A tryptophan on a strand of the target, an EVE domain-containing protein from Chloroflexota, is the landmark of this site, which mixes hydrophobic side chains with acidic loops. The binder is a 73-residue minibinder that meets it with two helices.

Target sequence: MYPEDRVLVAIMNNPHDWEVVQTEGWYRIPVKKAPEDTPNIDYLAFYFTAKFGSDKWAIHYYASIEGHELLTRAELFPHQPNHPRSGNWYYKLMLGPLRHKLPPIVSKKWKRITFILSTGDRFENALEISDLFQCESPLGRQYVTLKEG

Starting binder: PPPPPPEEPRRRRIMRRIRRLARFIRRLQRYMQRNRENGSNSSSQASNENHELIIALYQRYARWFAYLLQQAQ

Co-folded model of the target and the binder:
């Protein structure tokens, strides 16, 4: 990982999506929810939530982005070509092999996040979530706190 | 300072990203062209919002393309 590489941390709250990452090597993000930097990121890292047991509230895994596709819903789900939202857009991020972040980046006070933009040097040196951005993001990225009921 | 990574030169990495962005720009152009040729005349608010999203995506990719060209020089 080069120091200037761009790292996108995404929430992983769905075990089925995690299985797709592990077995098929891709991850999708709706364009409407994705950071504007998404076309120009180098690595994807996964923040695990409560559904991941002992691995929860931490970043354990990341992968290089080998490429991405910009797809409509119809292209992503070809068995539903006439869906009412078939024109909605998704990023399909194609991933290299999963790598283990050691030590993991843990969340001490940030339980609910969606996206964090970081850099290679910050990511490699991070021990907790706040180390990823240290201050306000220069790109104006915001946390979206999702309250789990 | 840590030593530079042993992998490919930075310029080659930037040029690869530039070529990939160009592919997406062409894809968005084809999508916008196809909508014009089909004569899709929808007055629905959802259709208008999708059209605006496609234009915004094109502009976003074009801005990143221009930025990376500057970085490659």
């Amino acid at each position: 990982m080069y120091p200037e590489d761009r790292v996108l941390v995404a929430i992983m709250n769905n075990p089925h999506d995690w299985e797709v990452v592990q077995t098929e090597g891709w991850y999708r993000i709706p364009v409407k929810k994705a950071p504007e930097d998404t076309p120009n990121i180098d690595y994807l890292a996964f923040y695990f939530t409560a559904k991941f047991g002992s691995d929860k509230w931490a970043i354990h895994y990341y992968a290089s982005i080998e490429g991405h596709e910009l797809l409509t819903r119809a292209e992503l789900f070809p068995h539903q070509p006439n869906h009412p939202r078939s024109g909605n857009w998704y990023y399909k991020l194609m991933l290299g092999p999963l790598r283990h972040k050691l030590p993991p980046i843990v969340s001490k006070k940030w339980k609910r996040i969606t996206f964090i933009l970081s850099t290679g040097d910050r990511f490699e040196n991070a021990l907790e979530i706040s180390d990823l951005f240290q201050c306000e993001s220069p790109l104006g990225r915001q946390y979206v706190t999702l309250k789990e009921g | 300072p840590p030593p530079p990574p042993p992998e490919e030169p930075r310029r080659r990495r930037i040029m690869r990203r530039i070529r990939r962005l160009a592919r997406f720009i062409r894809r968005l152009q084809r999508y916008m062209q196809r909508n014009r040729e089909n004569g899709s005349n929808s007055s629905s608010q959802a259709s208008n919002e999708n059209h605006e999203l496609i234009i915004a995506l094109y502009q976003r990719y074009a801005r990143w393309f221009a930025y990376l060209l500057q970085q490659a020089q």

All structures and binding outcomes here are computed, not measured. Each design makes replacements in the template, the best binder so far.

## Design 1: Leu28Val

Our model suggests that Leu28Val enhances recognition of the target. On helix 1, leucine rests against target Leu70, which the shorter valine only grazes. The binder shifts: its Pro9 meets target Tyr2 as its Glu8 and Arg13 let go, and its Arg17 hydrogen-bonds to the backbone of target Asn40. The gain may come from this repositioning. Val28 enters the template.

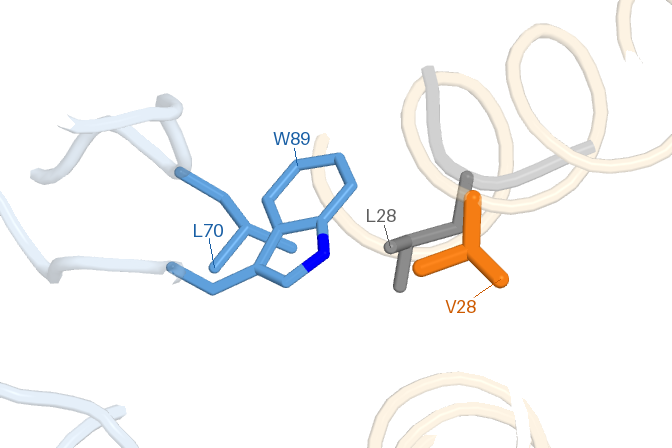
Leu28Val beside target Leu70 and Trp89, with the old side chain gray, the new one orange and target residues blue. Each close-up shows one of several predicted models, with close polar atoms joined by dashes; the description keeps to bonds found in a majority of the models.

## Design 2: Tyr31Phe

Once Tyr31Phe is introduced, the predicted interaction weakens. This helix 1 ring lies against target Trp89 with or without its hydroxyl, so the local contact does not explain the loss. The pose moves, and binder Arg13 returns to target Tyr2 in place of Pro9. Tyr31 stays.

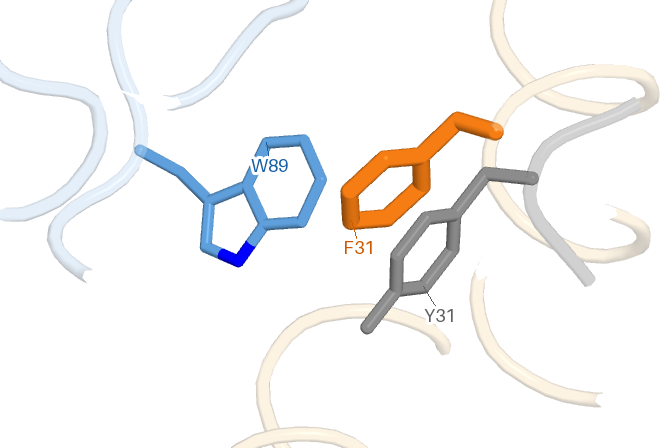
Tyr31Phe beside target Trp89, with the old binder laid onto the new pose.

## Design 3: Trp64Ile

Under Trp64Ile, predicted affinity goes down. The helix 2 tryptophan covers target loop residues Glu36, Asp37 and Pro39, whereas the variant cannot be placed reliably. A small branched side chain probably cannot stand in for the broad indole. Trp64 stays.

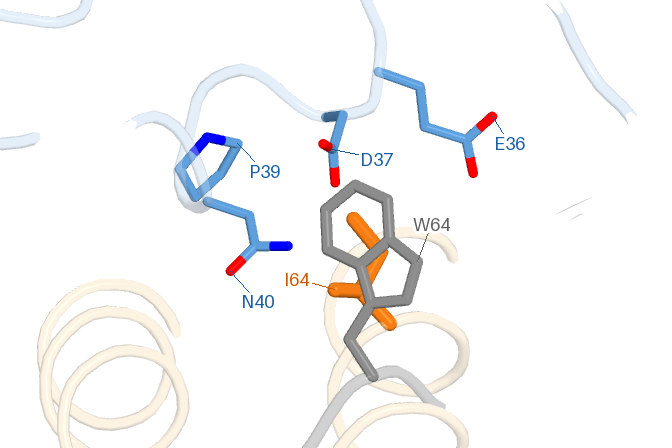
Trp64Ile with target Glu36, Asp37, Pro39 and Asn40.

## Design 4: Leu21Gly and Leu53Phe

The variant with Leu21Gly and Leu53Phe is predicted to bind far worse. In the template, Leu21 on helix 1 brushes target Pro39 and Asn40, and Leu53 on helix 2 contacts target Val31 and Lys32. The variant has no dependable pose. Glycine may destabilize its helix, but this design alone cannot separate the replacements. Neither is kept.

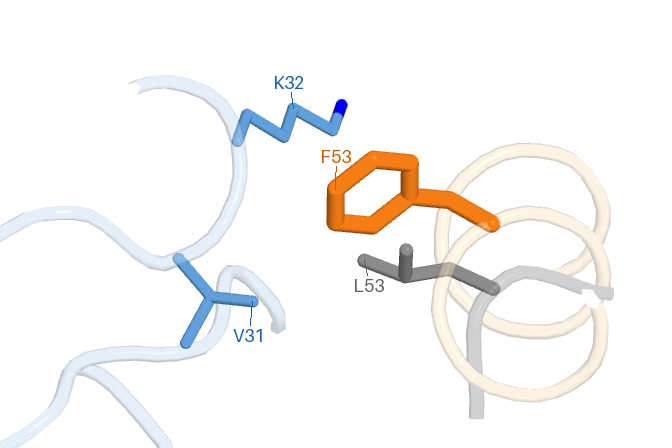
Leu53Phe beside target Val31 and Lys32.

## Design 5: Tyr31Arg

The model suggests that Tyr31Arg hinders recognition. Arginine keeps tyrosine's contact with target Trp89, reaches target Leu70 and forms a salt bridge with target Glu75. These additions do not account for a loss, though the binder shifts its Pro9 off target Tyr2, as with phenylalanine. The template keeps tyrosine.

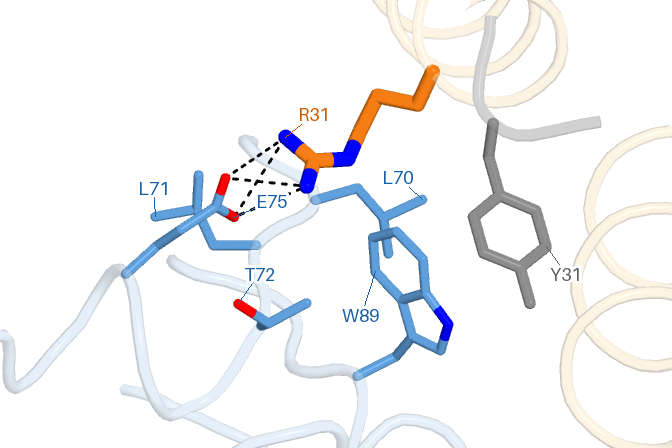
Tyr31Arg with target Leu70, Glu75 and Trp89.

## Design 6: Ile54Trp

With Ile54Trp in place, the modelled interaction weakens. Either side chain meets target Trp89 from helix 2. The pose changes, adding a salt bridge from binder Arg63 to target Glu36 but again parting binder Pro9 from target Tyr2. The larger ring may force a less favorable seating. Ile54 remains.

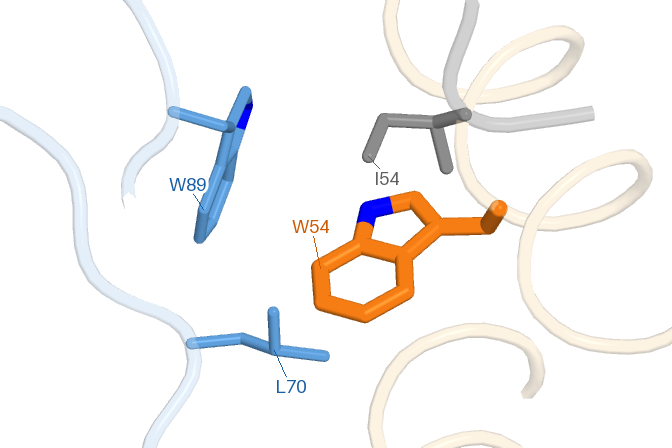
Ile54Trp beside target Leu70 and Trp89.

## Design 7: Arg17Tyr

Under Arg17Tyr, computed affinity goes up. The helix 1 arginine pairs with target Asp42 but also sits near the like charge of target Arg6. Tyrosine lies against target Arg6, Asn40 and Asp42 and hydrogen-bonds to that aspartate. It plausibly relieves repulsion while preserving a polar link. Tyr17 joins the template.

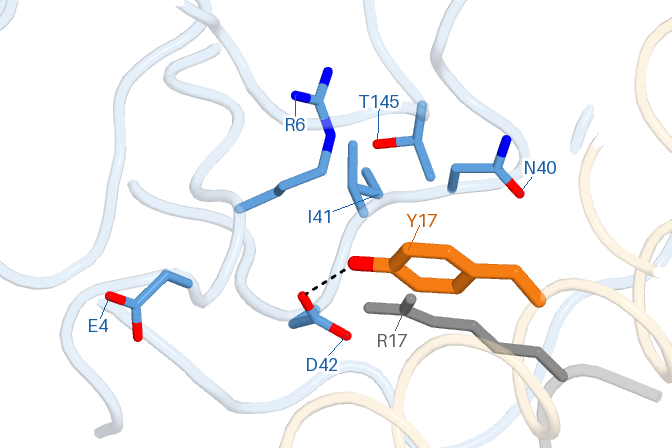
Arg17Tyr among target Arg6, Asn40, Ile41 and Asp42.

## Design 8: Leu57Asp

The Leu57Asp variant is expected to bind far worse. Leucine on helix 2 only skims target Val31 and Tyr91, yet with aspartate the model finds no convincing arrangement. Burying a charge beside these residues is probably costly, and aspartate also suits helices poorly. Leu57 is retained.

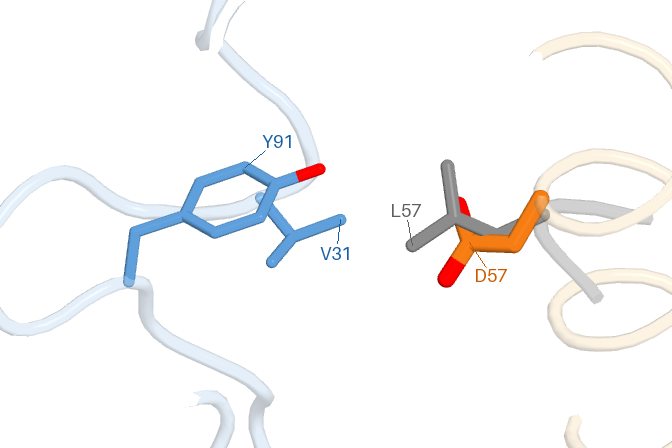
Leu57Asp near target Val31 and Tyr91, with the variant laid onto the template's pose.

## Design 9: Arg60Leu

Our model suggests that Arg60Leu severely hinders recognition. The helix 2 arginine lies along target Glu36 and forms a salt bridge with it, while the leucine variant's placement is uncertain. Losing the charge partner for this acidic loop is the likely cause. Arg60 stays.

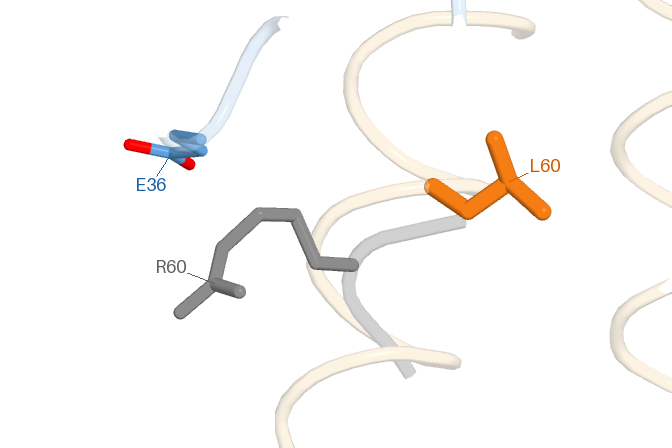
Arg60Leu near target Glu36, with the variant laid onto the template's pose.

## Design 10: Phe24Lys

Once Phe24Lys is introduced, the predicted interaction weakens sharply. The helix 1 ring nestles among target Pro39, His68, Glu69, Leu70 and Tyr91, and no trustworthy pose emerges with lysine. A flexible, charged chain seems a poor match for this largely nonpolar patch. Phe24 remains.

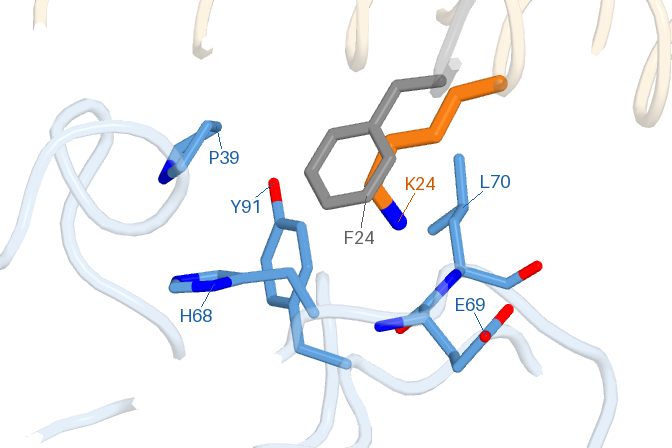
Phe24Lys among target Pro39, His68, Glu69, Leu70 and Tyr91, with the variant laid onto the template's pose.

## Design 11: Arg10Ser

Under Arg10Ser, predicted affinity holds about steady. Neither side chain has a lasting target contact from this spot early in helix 1, which probably explains the tolerance. Nearby, binder Arg13 trades packing for a salt bridge with target Asp42. The template is unchanged.

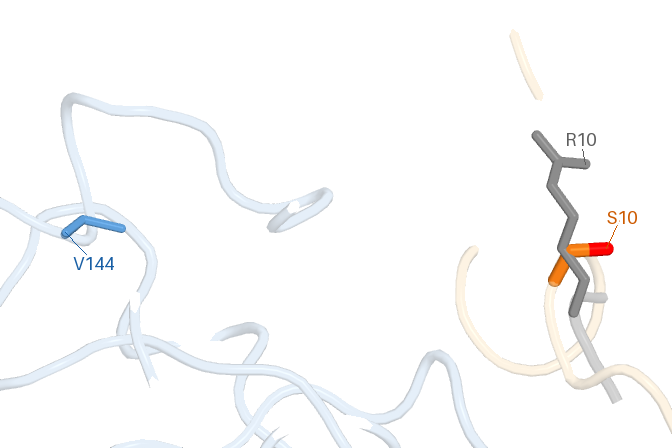
Arg10Ser with target Val144.

## Design 12: Arg23Leu

The Arg23Leu variant is predicted to bind about the same. Arginine on helix 1 just reaches target His68, and leucine makes no consistent contact, so there appears to be little to lose. The replacement is not carried forward.

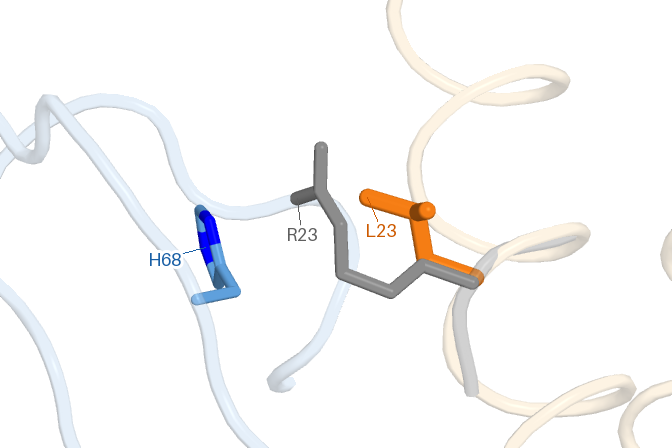
Arg23Leu with target His68.

## Design 13: Pro3Arg and Tyr67His

The model suggests that Pro3Arg and Tyr67His together leave recognition essentially unaffected. Position 3, in the binder's opening loop, has no stable contact before or after. On helix 2, histidine gives up tyrosine's contact with target Glu148, which appears peripheral. Neither replacement is adopted.

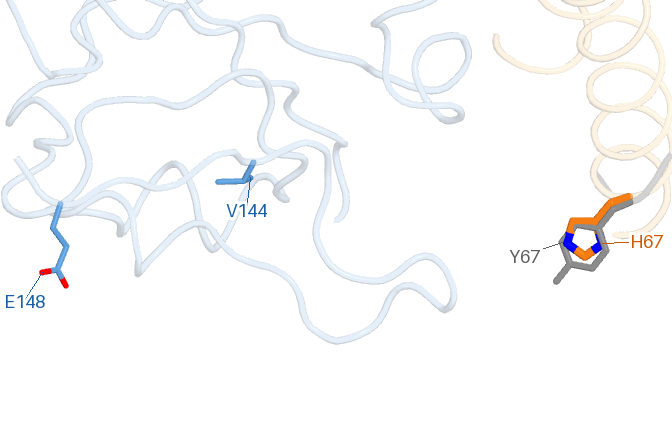
Tyr67His with target Val144 and Glu148.

## Design 14: Leu53Phe

Once Leu53Phe is introduced alone, the modelled interaction strengthens. Phenylalanine preserves leucine's contacts with target Val31 and Lys32 and extends to target Trp89. This aromatic packing may outweigh the hydrogen bonds that binder Asn50 loses to target Gly87 and Asn88. The result points to Leu21Gly as the likely problem in design 4, although the template has since changed. Phe53 is adopted.

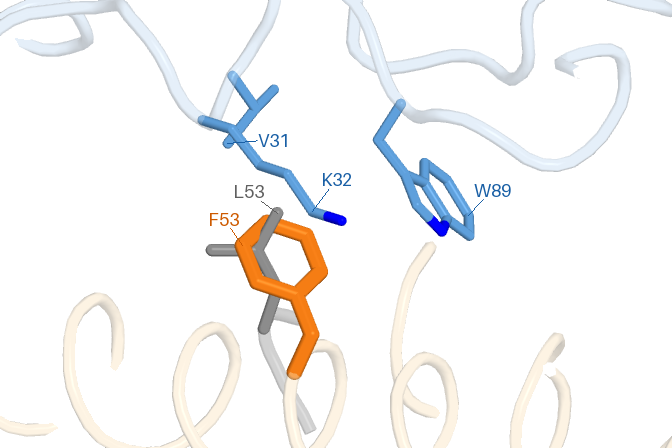
Leu53Phe beside target Val31, Lys32 and Trp89.

## Design 15: Arg27Met

Under Arg27Met, computed affinity falls steeply. From helix 1, arginine forms a salt bridge with target Glu75 and leans on target Trp89, whereas methionine settles against target Glu69 and Leu70. Binder Arg34 picks up Glu75 without rescuing the design, suggesting that the positive charge matters most beside both the acid and the indole. Arg27 stays.

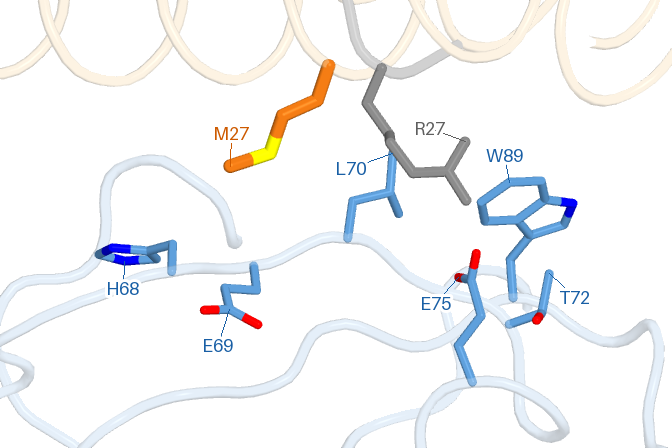
Arg27Met with target Glu69, Leu70, Glu75 and Trp89.

## Design 16: Tyr31Ala and Tyr61Phe

The variant carrying Tyr31Ala and Tyr61Phe is expected to bind far worse. In the template, Tyr31 contacts target Trp89, while Tyr61 on helix 2 sits against target Pro39, Leu70 and Tyr91, hydrogen-bonding to the last. The variant cannot be positioned with confidence. The lost ring, the lost hydroxyl or both could be responsible, and both tyrosines are kept.

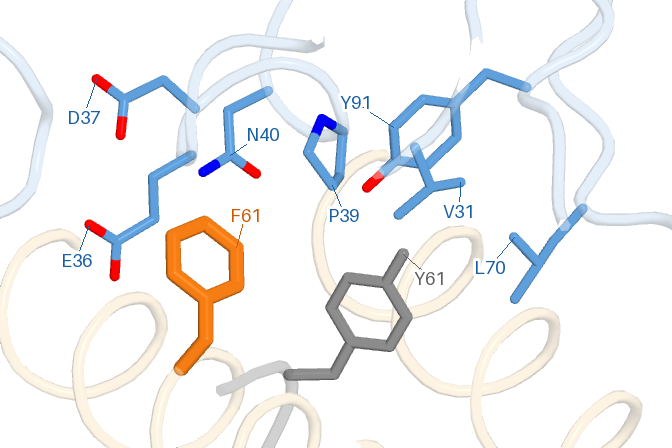
Tyr61Phe near target Pro39, Leu70 and Tyr91, with the variant laid onto the template's pose.

## Design 17: Arg20Trp and Val28Leu

Our model suggests that Arg20Trp with Val28Leu enhances recognition. On helix 1, Arg20 hydrogen-bonds to the backbone of target Pro39 and Ile41, whereas tryptophan spreads across target Ile65, Gly67 and His68. The restored Leu28 presses on target Leu70 and Trp89, where valine only grazes Leu70. Broader nonpolar contact may explain the gain, but neither replacement can be credited alone, especially as design 1 favors valine. Both are kept.

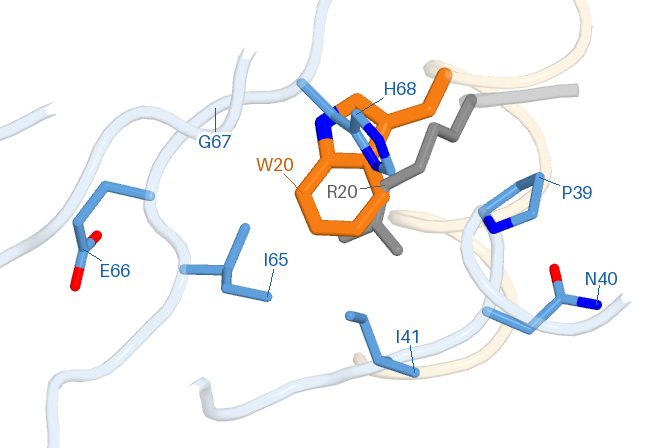
Arg20Trp with target Pro39, Ile41, Ile65, Gly67 and His68.

## The resulting binder

Design 17 is the best overall and is predicted to bind far better than the starting binder, from which it differs by Arg17Tyr, Arg20Trp and Leu53Phe.

Final binder: PPPPPPEEPRRRRIMRYIRWLARFIRRLQRYMQRNRENGSNSSSQASNENHEFIIALYQRYARWFAYLLQQAQ

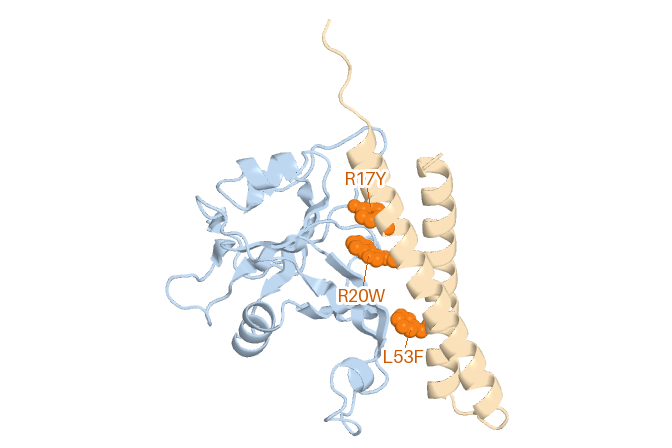
The final complex, with the target pale blue, the binder pale orange and side chains that differ from the start as orange spheres.

## What the target wants

The predictions favor an aromatic and hydrophobic binder face: Phe24 in the patch around target Leu70 and Tyr91, Trp64 on the loop at target Asp37, and Phe53 and Leu57 by target Lys32 and Val31. Beside target Trp89, they prefer binder Tyr31 to phenylalanine or arginine, and Ile54 to tryptophan. Binder Trp20, Leu21 and Tyr61 are supported only by paired replacements, and the choice of valine or leucine at position 28 remains open.

Charge is favored in specific places, with binder Arg27 at target Glu75 and binder Arg60 at target Glu36. Near target Arg6, a neutral hydrogen-bonding ring, binder Tyr17, does better than arginine. Binder positions 3, 10, 23 and 67 tolerate the replacements tried. The predictions argue against adding charge at binder positions 24 or 57, removing it at 27 or 60, shrinking Trp64 and, probably, placing glycine at 21.